# Side-chain swaps in a minibinder against NADH-quinone oxidoreductase subunit C

The target was NADH-quinone oxidoreductase subunit C from Ignisphaera.

Target sequence: MKPNRDVYIVEAKNIREIMKNLKNIYEDNLYLATIVGVDKIKENLFELNYFIHIVPLGKTIVIKTYIPRNEPKIDTILDIFPGSYEAEAEIYDLLGIEFIGNNYLRRGFFVPADVVSQNIYPLRKDAQV

Starting binder: SEEEESLKILLEIAKIIAKSIKDGFFAIEEDGKIFAFDKNDDSGEPIIFDSEEEYLEWLKKNQ

All structures and binding outcomes here were predicted by computer rather than measured.

## Round 1: L56Y + K60H

The predicted affinity with L56Y + K60H roughly equalled that of the starting binder, which remained the current lead. In the binder's second helix, the new tyrosine still lay against target Y66 but exchanged target E43 for L45, while H60 also lost touch with E43. Those E43 contacts seemed dispensable.

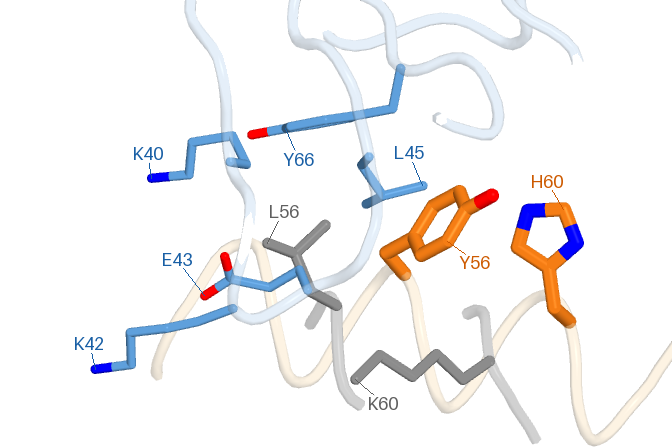
L56Y + K60H near target E43, L45 and Y66, with old side chains gray, new ones orange and target residues blue. Throughout, dashed lines are the polar contacts of just the one model drawn; the text goes by what most predictions agree on, which may be fewer bonds.

## Round 2: F25L + I34V

In the presence of F25L + I34V, modelled binding appeared essentially unaffected, and neither swap was kept. On the binder's first strand, L25 gave up the ring's packing against target E11 but retained the backbone hydrogen bond, which needs no particular side chain. On the second strand, V34 still reached target I9.

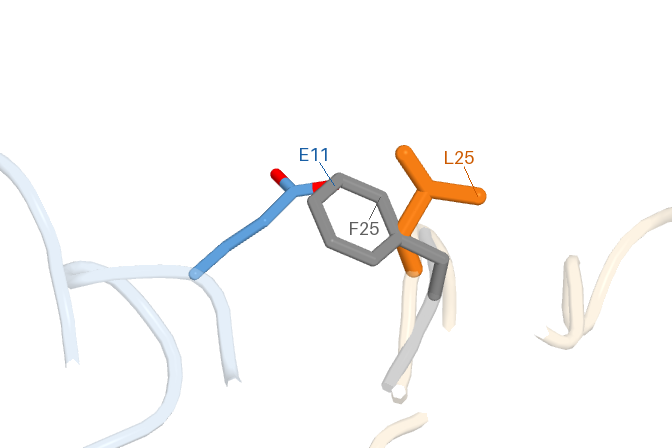
F25L beside target E11.

## Round 3: E29Q + A36V + D42E + D50E

E29Q + A36V + D42E + D50E rendered the binder more potent in the prediction, and this variant became the current lead. Binder Q29 paired with the backbone of target V7 just as glutamate had, and the other three positions made no steady target contact. Binder Y55 newly touched target Y66, but the contacts did not show which swap helped.

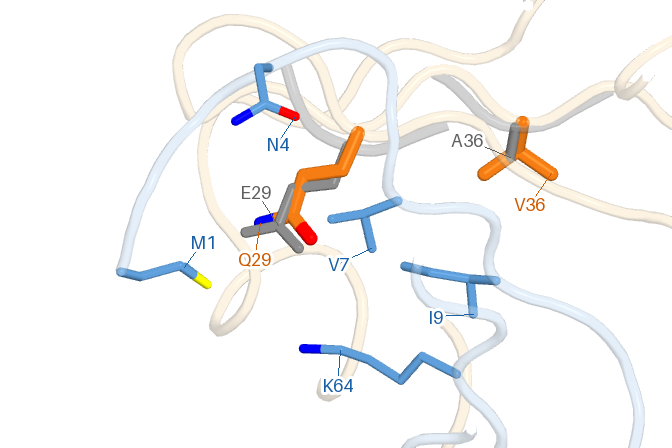
E29Q and A36V with target V7, I9 and K64.

## Round 4: I21N + G24S

Benchmarked against the current lead, I21N + G24S ranked far lower for predicted binding. Binder loop residue 21 went from packing against target N14 to hydrogen bonding with N14 and E11, and S24 lost glycine's faint contact with E11. Binder L10 and I13 also lost contacts with target Y8. Burying a polar group, or losing glycine's backbone freedom, may have outweighed the new bonds.

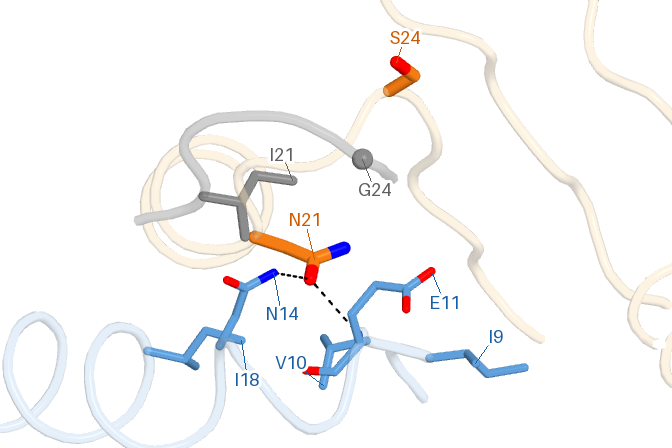
I21N and G24S near target V10, E11 and N14.

## Round 5: I9L + E12P + A27M + E30Q

Following I9L + E12P + A27M + E30Q, the binder was expected to bind far less tightly. In its first helix, residue 9 shifted from target P56 and L57 to Y26, and P12 lost glutamate's hydrogen bond to Y26. Binder M27 kept its strand pairing, and Q30 stayed clear of the target. Proline, which breaks helical hydrogen bonding, was a plausible cause.

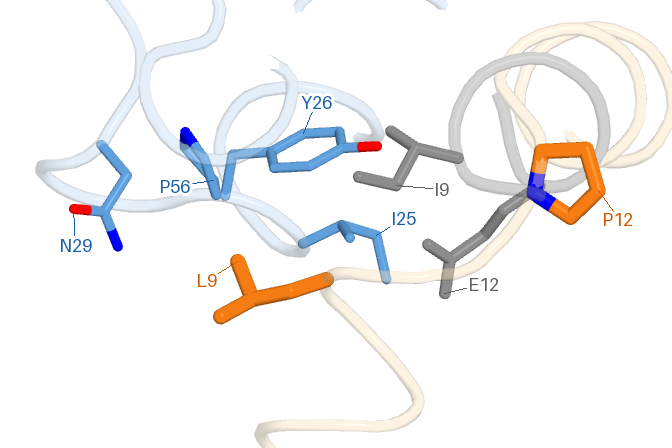
I9L and E12P near target Y26 and P56, with the old binder laid onto the new pose.

## Round 6: I17V + Q29H + E52K + Y55I

The computed outcome of I17V + Q29H + E52K + Y55I was a large loss of binding. The binder docked differently, with H29 meeting target D6 and Y8 instead of pairing with V7. Binder positions 17, 52 and 55 all lost their contacts, including hydrophobic packing and the salt bridges to target K40 and K64. No single swap could be blamed.

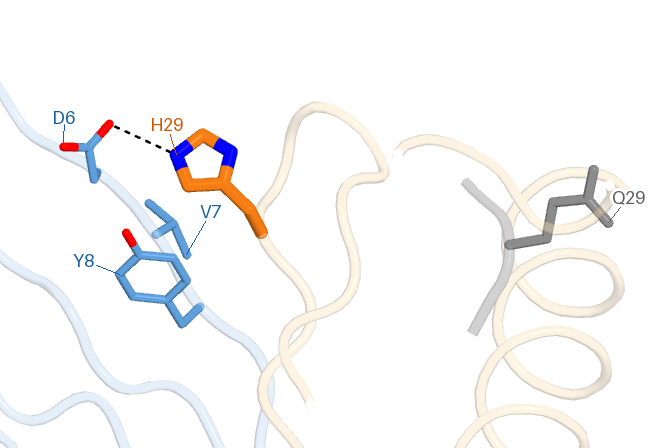
Q29H near target D6, V7 and Y8, with the old binder laid onto the new pose.

## Round 7: I9P + I34V + E52D + L56A

The predicted affinity conferred by I9P + I34V + E52D + L56A trailed far behind that of the current lead. Binder P9 retained only target L57, the shorter D52 reached only K64, and A56 lost Y66. Since I34V had been tolerated, suspicion fell on another proline in the first helix and on the shortened side chains of the second.

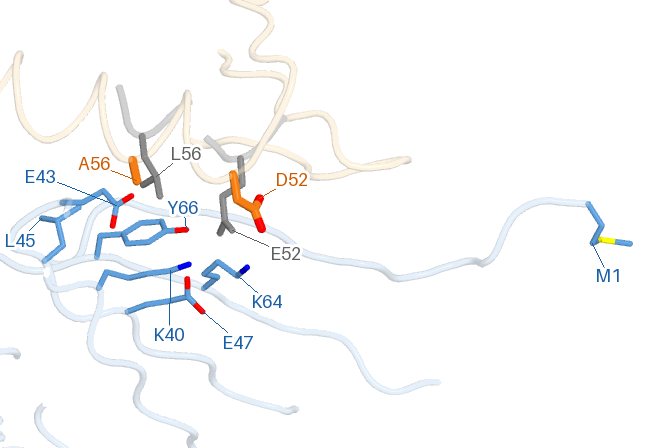
E52D and L56A near target K40, E43, K64 and Y66.

## Round 8: E12Q + S20F + D31F + E52K

With E12Q + S20F + D31F + E52K present, modelled binding appeared greatly diminished. At the end of the binder's first helix, bulky F20 lost serine's hydrogen bond to target N21, and Q12 only grazed target Y26. Binder F31 made no steady contact. K52 again formed none, plausibly because target K40 and K64 repelled it.

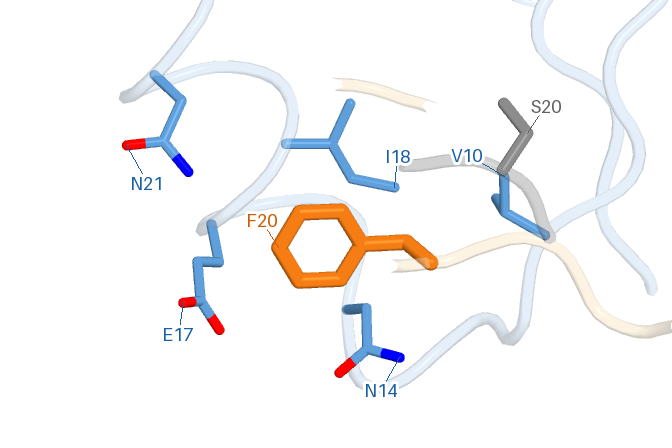
S20F near target N14, E17, I18 and N21, with the old binder laid onto the new pose.

## Round 9: L10V + I17G + I28R + E30D

L10V + I17G + I28R + E30D left the binder far less potent in the prediction. No reliable binding arrangement emerged, so new contacts could not be read. Binder L10, I17 and I28 had all touched target Y8; shrinking two and charging the third probably dismantled that ring's hydrophobic surroundings.

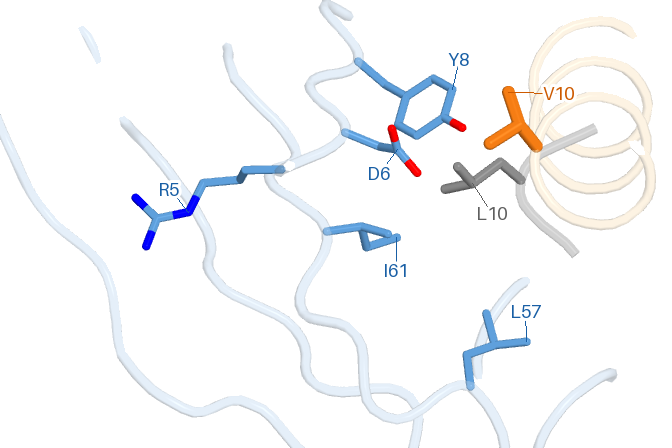
L10V with target D6, Y8 and L57.

## Round 10: L7V + E12K + A27R + I28L

Against the current lead, L7V + E12K + A27R + I28L ranked much lower for computed binding. Binder R27 formed a salt bridge with target D6 but no longer paired with target I9, while L28 paired with target V7, suggesting that the strand had slipped out of register. Binder K12 lost the hydrogen bond to target Y26, and position 7 stayed off the interface.

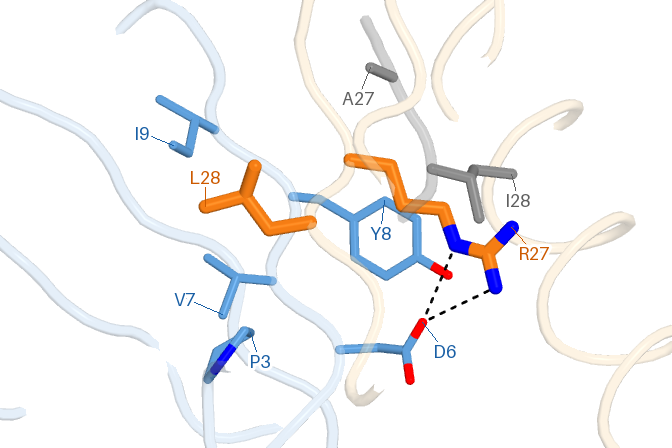
A27R and I28L along target D6 to I9, with the old binder laid onto the new pose.

## Round 11: F25Y + F26I

After F25Y + F26I, the binder was predicted to bind less tightly. Its Y25 preserved the contacts with target E11, and I26, like the phenylalanine before it, only brushed target I9 and V10. Binder L10 and I13 lost contacts with target Y8, so the effect may have been indirect, through the seating of the helix.

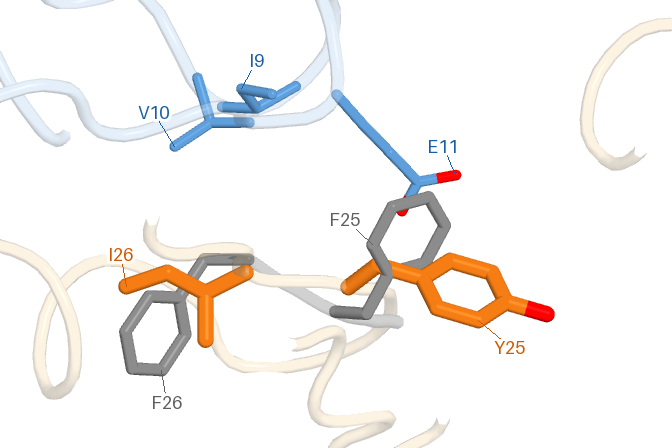
F25Y and F26I beside target I9, V10 and E11.

## Round 12: A27E + Q29N

The modelled result of A27E + Q29N was a large loss of binding. Binder E27 kept its backbone bond to target I9 but no longer packed against it, and N29 lost its pairing with target V7. A carboxylate beside a hydrophobic side chain is costly to strip of water, which may have loosened the strand.

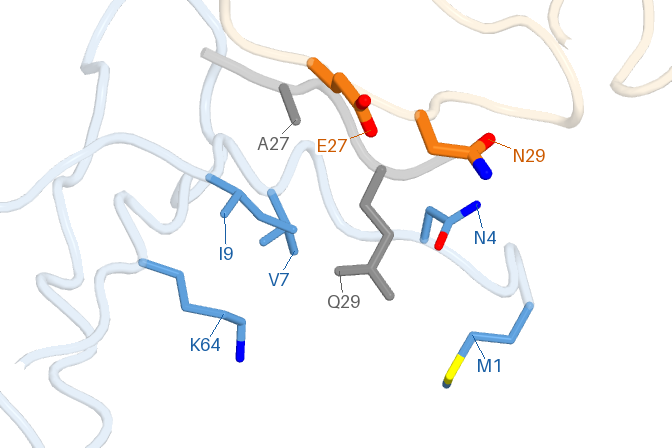
Q29N and A27E near target N4, V7 and I9.

## Round 13: Q29N + E30S

The affinity predicted for Q29N + E30S about matched that of the current lead, which stayed in place. Here binder N29 maintained the pairing with target V7, and S30 lightly touched target N4. Asparagine could therefore be accommodated, pointing to A27E as the likelier culprit in round 12.

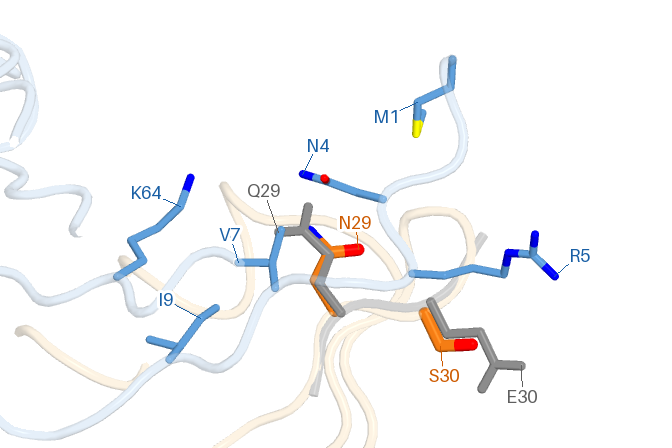
Q29N and E30S near target N4 and V7.

## Round 14: L10M + D31F + E52S + L59R

In the presence of L10M + D31F + E52S + L59R, computed binding appeared little changed, and the current lead was retained. Binder M10 rested on target Y8, loop residue F31 remained peripheral, and R59 touched target Y66 as leucine had. S52 lost all of glutamate's contacts, suggesting that its salt bridges were not essential, although the other swaps might have compensated.

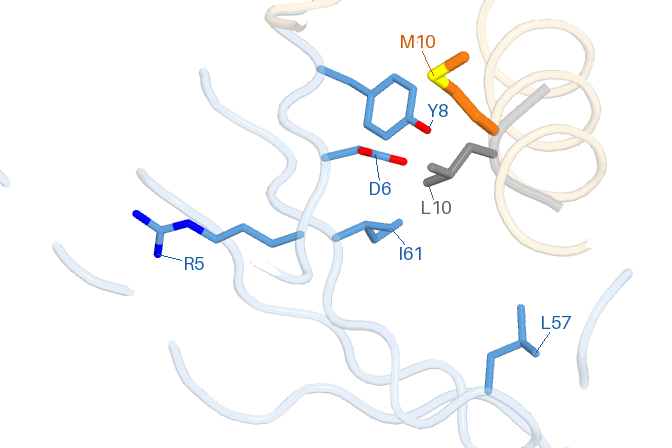
L10M near target D6, Y8 and L57.

## Round 15: S6E + I9Y + I13V + L56Y

S6E + I9Y + I13V + L56Y made for a less potent binder in the prediction. Binder E6 gained a salt bridge to target K59, and Y56 a hydrogen bond to target Y66. Binder Y9 spread onto target Y26 and I54, while V13 kept only Y8 from isoleucine's hydrophobic pocket. The large ring may have held the helix away from that pocket.

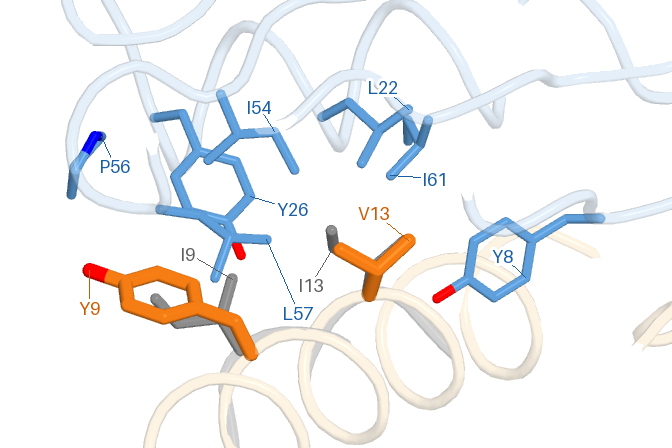
I13V and I9Y among target Y8, L22, Y26, I54, L57 and I61.

## Round 16: A14Y + D23R

Measured in the model against the current lead, A14Y + D23R ranked lower for binding. In the binder's loop, R23 replaced a salt bridge to target K13 with two neighbouring positive charges, a likely penalty. Binder Y14 made no more than alanine's glancing contact with target Y8.

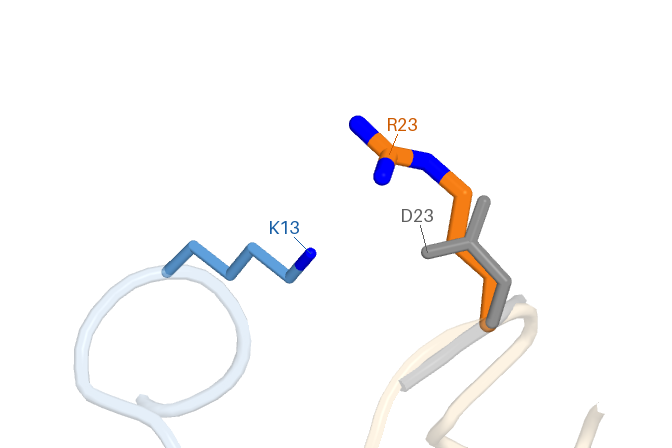
D23R beside target K13.

## Round 17: I13V + Q29E

Following I13V + Q29E, the binder was expected to bind more tightly, and it became the current lead. With isoleucine at binder position 9, V13 reached target Y8, L22, Y26 and I61, losing only I54. The restored E29 kept its strand pairing and added a salt bridge to target K64, while binder S6 hydrogen bonded to target K59. Neither swap was tested alone, so the credit was shared.

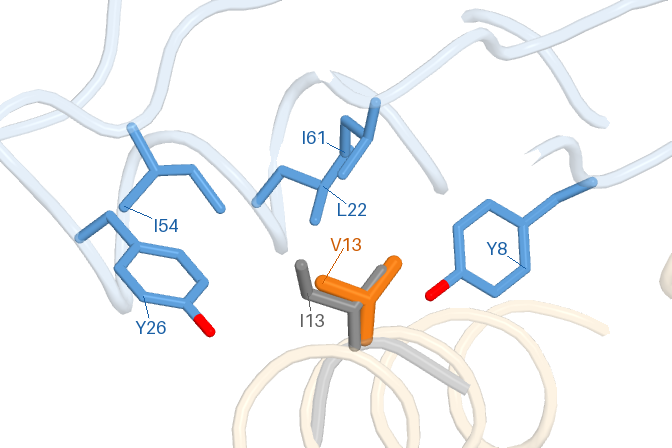
I13V among target Y8, L22, Y26, I54 and I61.

## Round 18: L10P + E29R

The predicted outcome of L10P + E29R was a loss of binding. Binder R29 still paired with target V7 but now set a positive charge beside target K64. P10 stopped packing against target Y8, and the binder's first helix lost contacts with target L57, K59 and Y26. Repulsion and helix distortion could both have contributed.

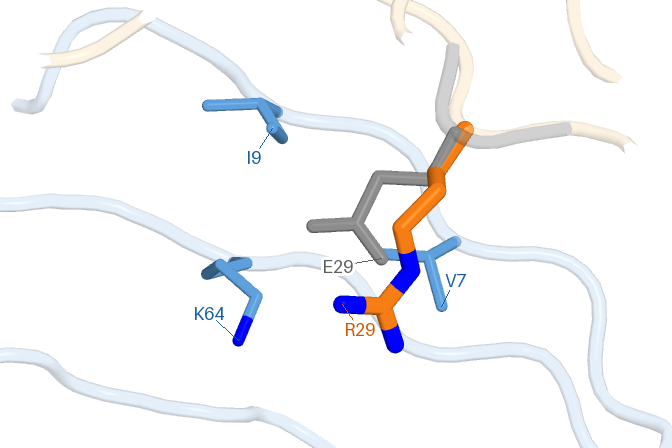
E29R near target V7, I9 and K64.

## Round 19: I9N + V13T + I21A + F25N

The modelled affinity conferred by I9N + V13T + I21A + F25N fell far short of the current lead's. Binder N9 lost target I54 and K59, T13 lost L22 and Y26, A21 scarcely reached N14, and N25 kept only its backbone bond to E11. Threonine is about the size of valine, so polarity may have mattered as well as bulk.

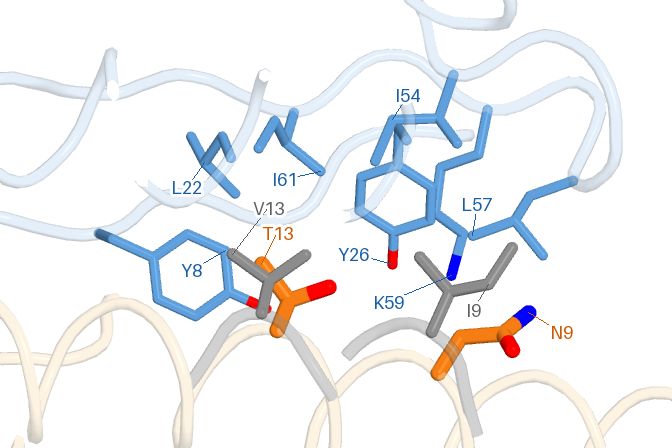
V13T and I9N near target Y8, L22, Y26, I54 and L57.

## The final design and the target's preferences

The best design overall came from round 17. It differed from the start by I13V + A36V + D42E + D50E and was predicted to bind far better, with a confidently modelled interface.

Final binder: SEEEESLKILLEVAKIIAKSIKDGFFAIEEDGKIFVFDKNDESGEPIIFESEEEYLEWLKKNQ

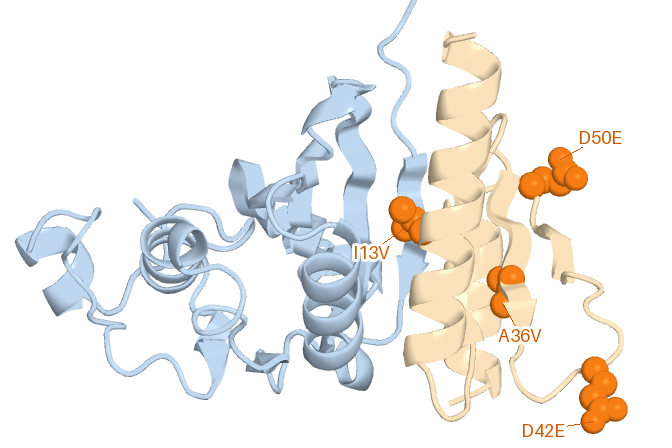
The final complex, with the target pale blue, the binder pale orange and side chains that differ from the start as orange spheres.

Because every round combined swaps, the preferences of single positions remained inferences. The predictions favored an unbroken first helix with aliphatic side chains at binder positions 9, 10, 13, 16 and 17, covering target Y8, I18, L22, Y26, I54, L57 and I61. Isoleucine suited position 9, and valine suited 13 alongside it. Binder E12 and S20 edged this patch with hydrogen bonds to target Y26 and N21, and the best designs kept I21 in the following loop.

The predictions also favored a binder strand paired with target V7, I9 and E11, carrying a small alanine at 27 and isoleucine at 28. Acidic side chains fitted at binder 23 and 29, facing target K13 and K64. Binder E52 complemented target K40 and K64 but seemed replaceable by serine, while Y55 and L56 covered target Y66.

The features to avoid, judging by the designs predicted to bind worse, were proline in the first helix, polar or very small residues on its hydrophobic face, large or charged residues at binder position 27, and positive charges facing the target's lysines.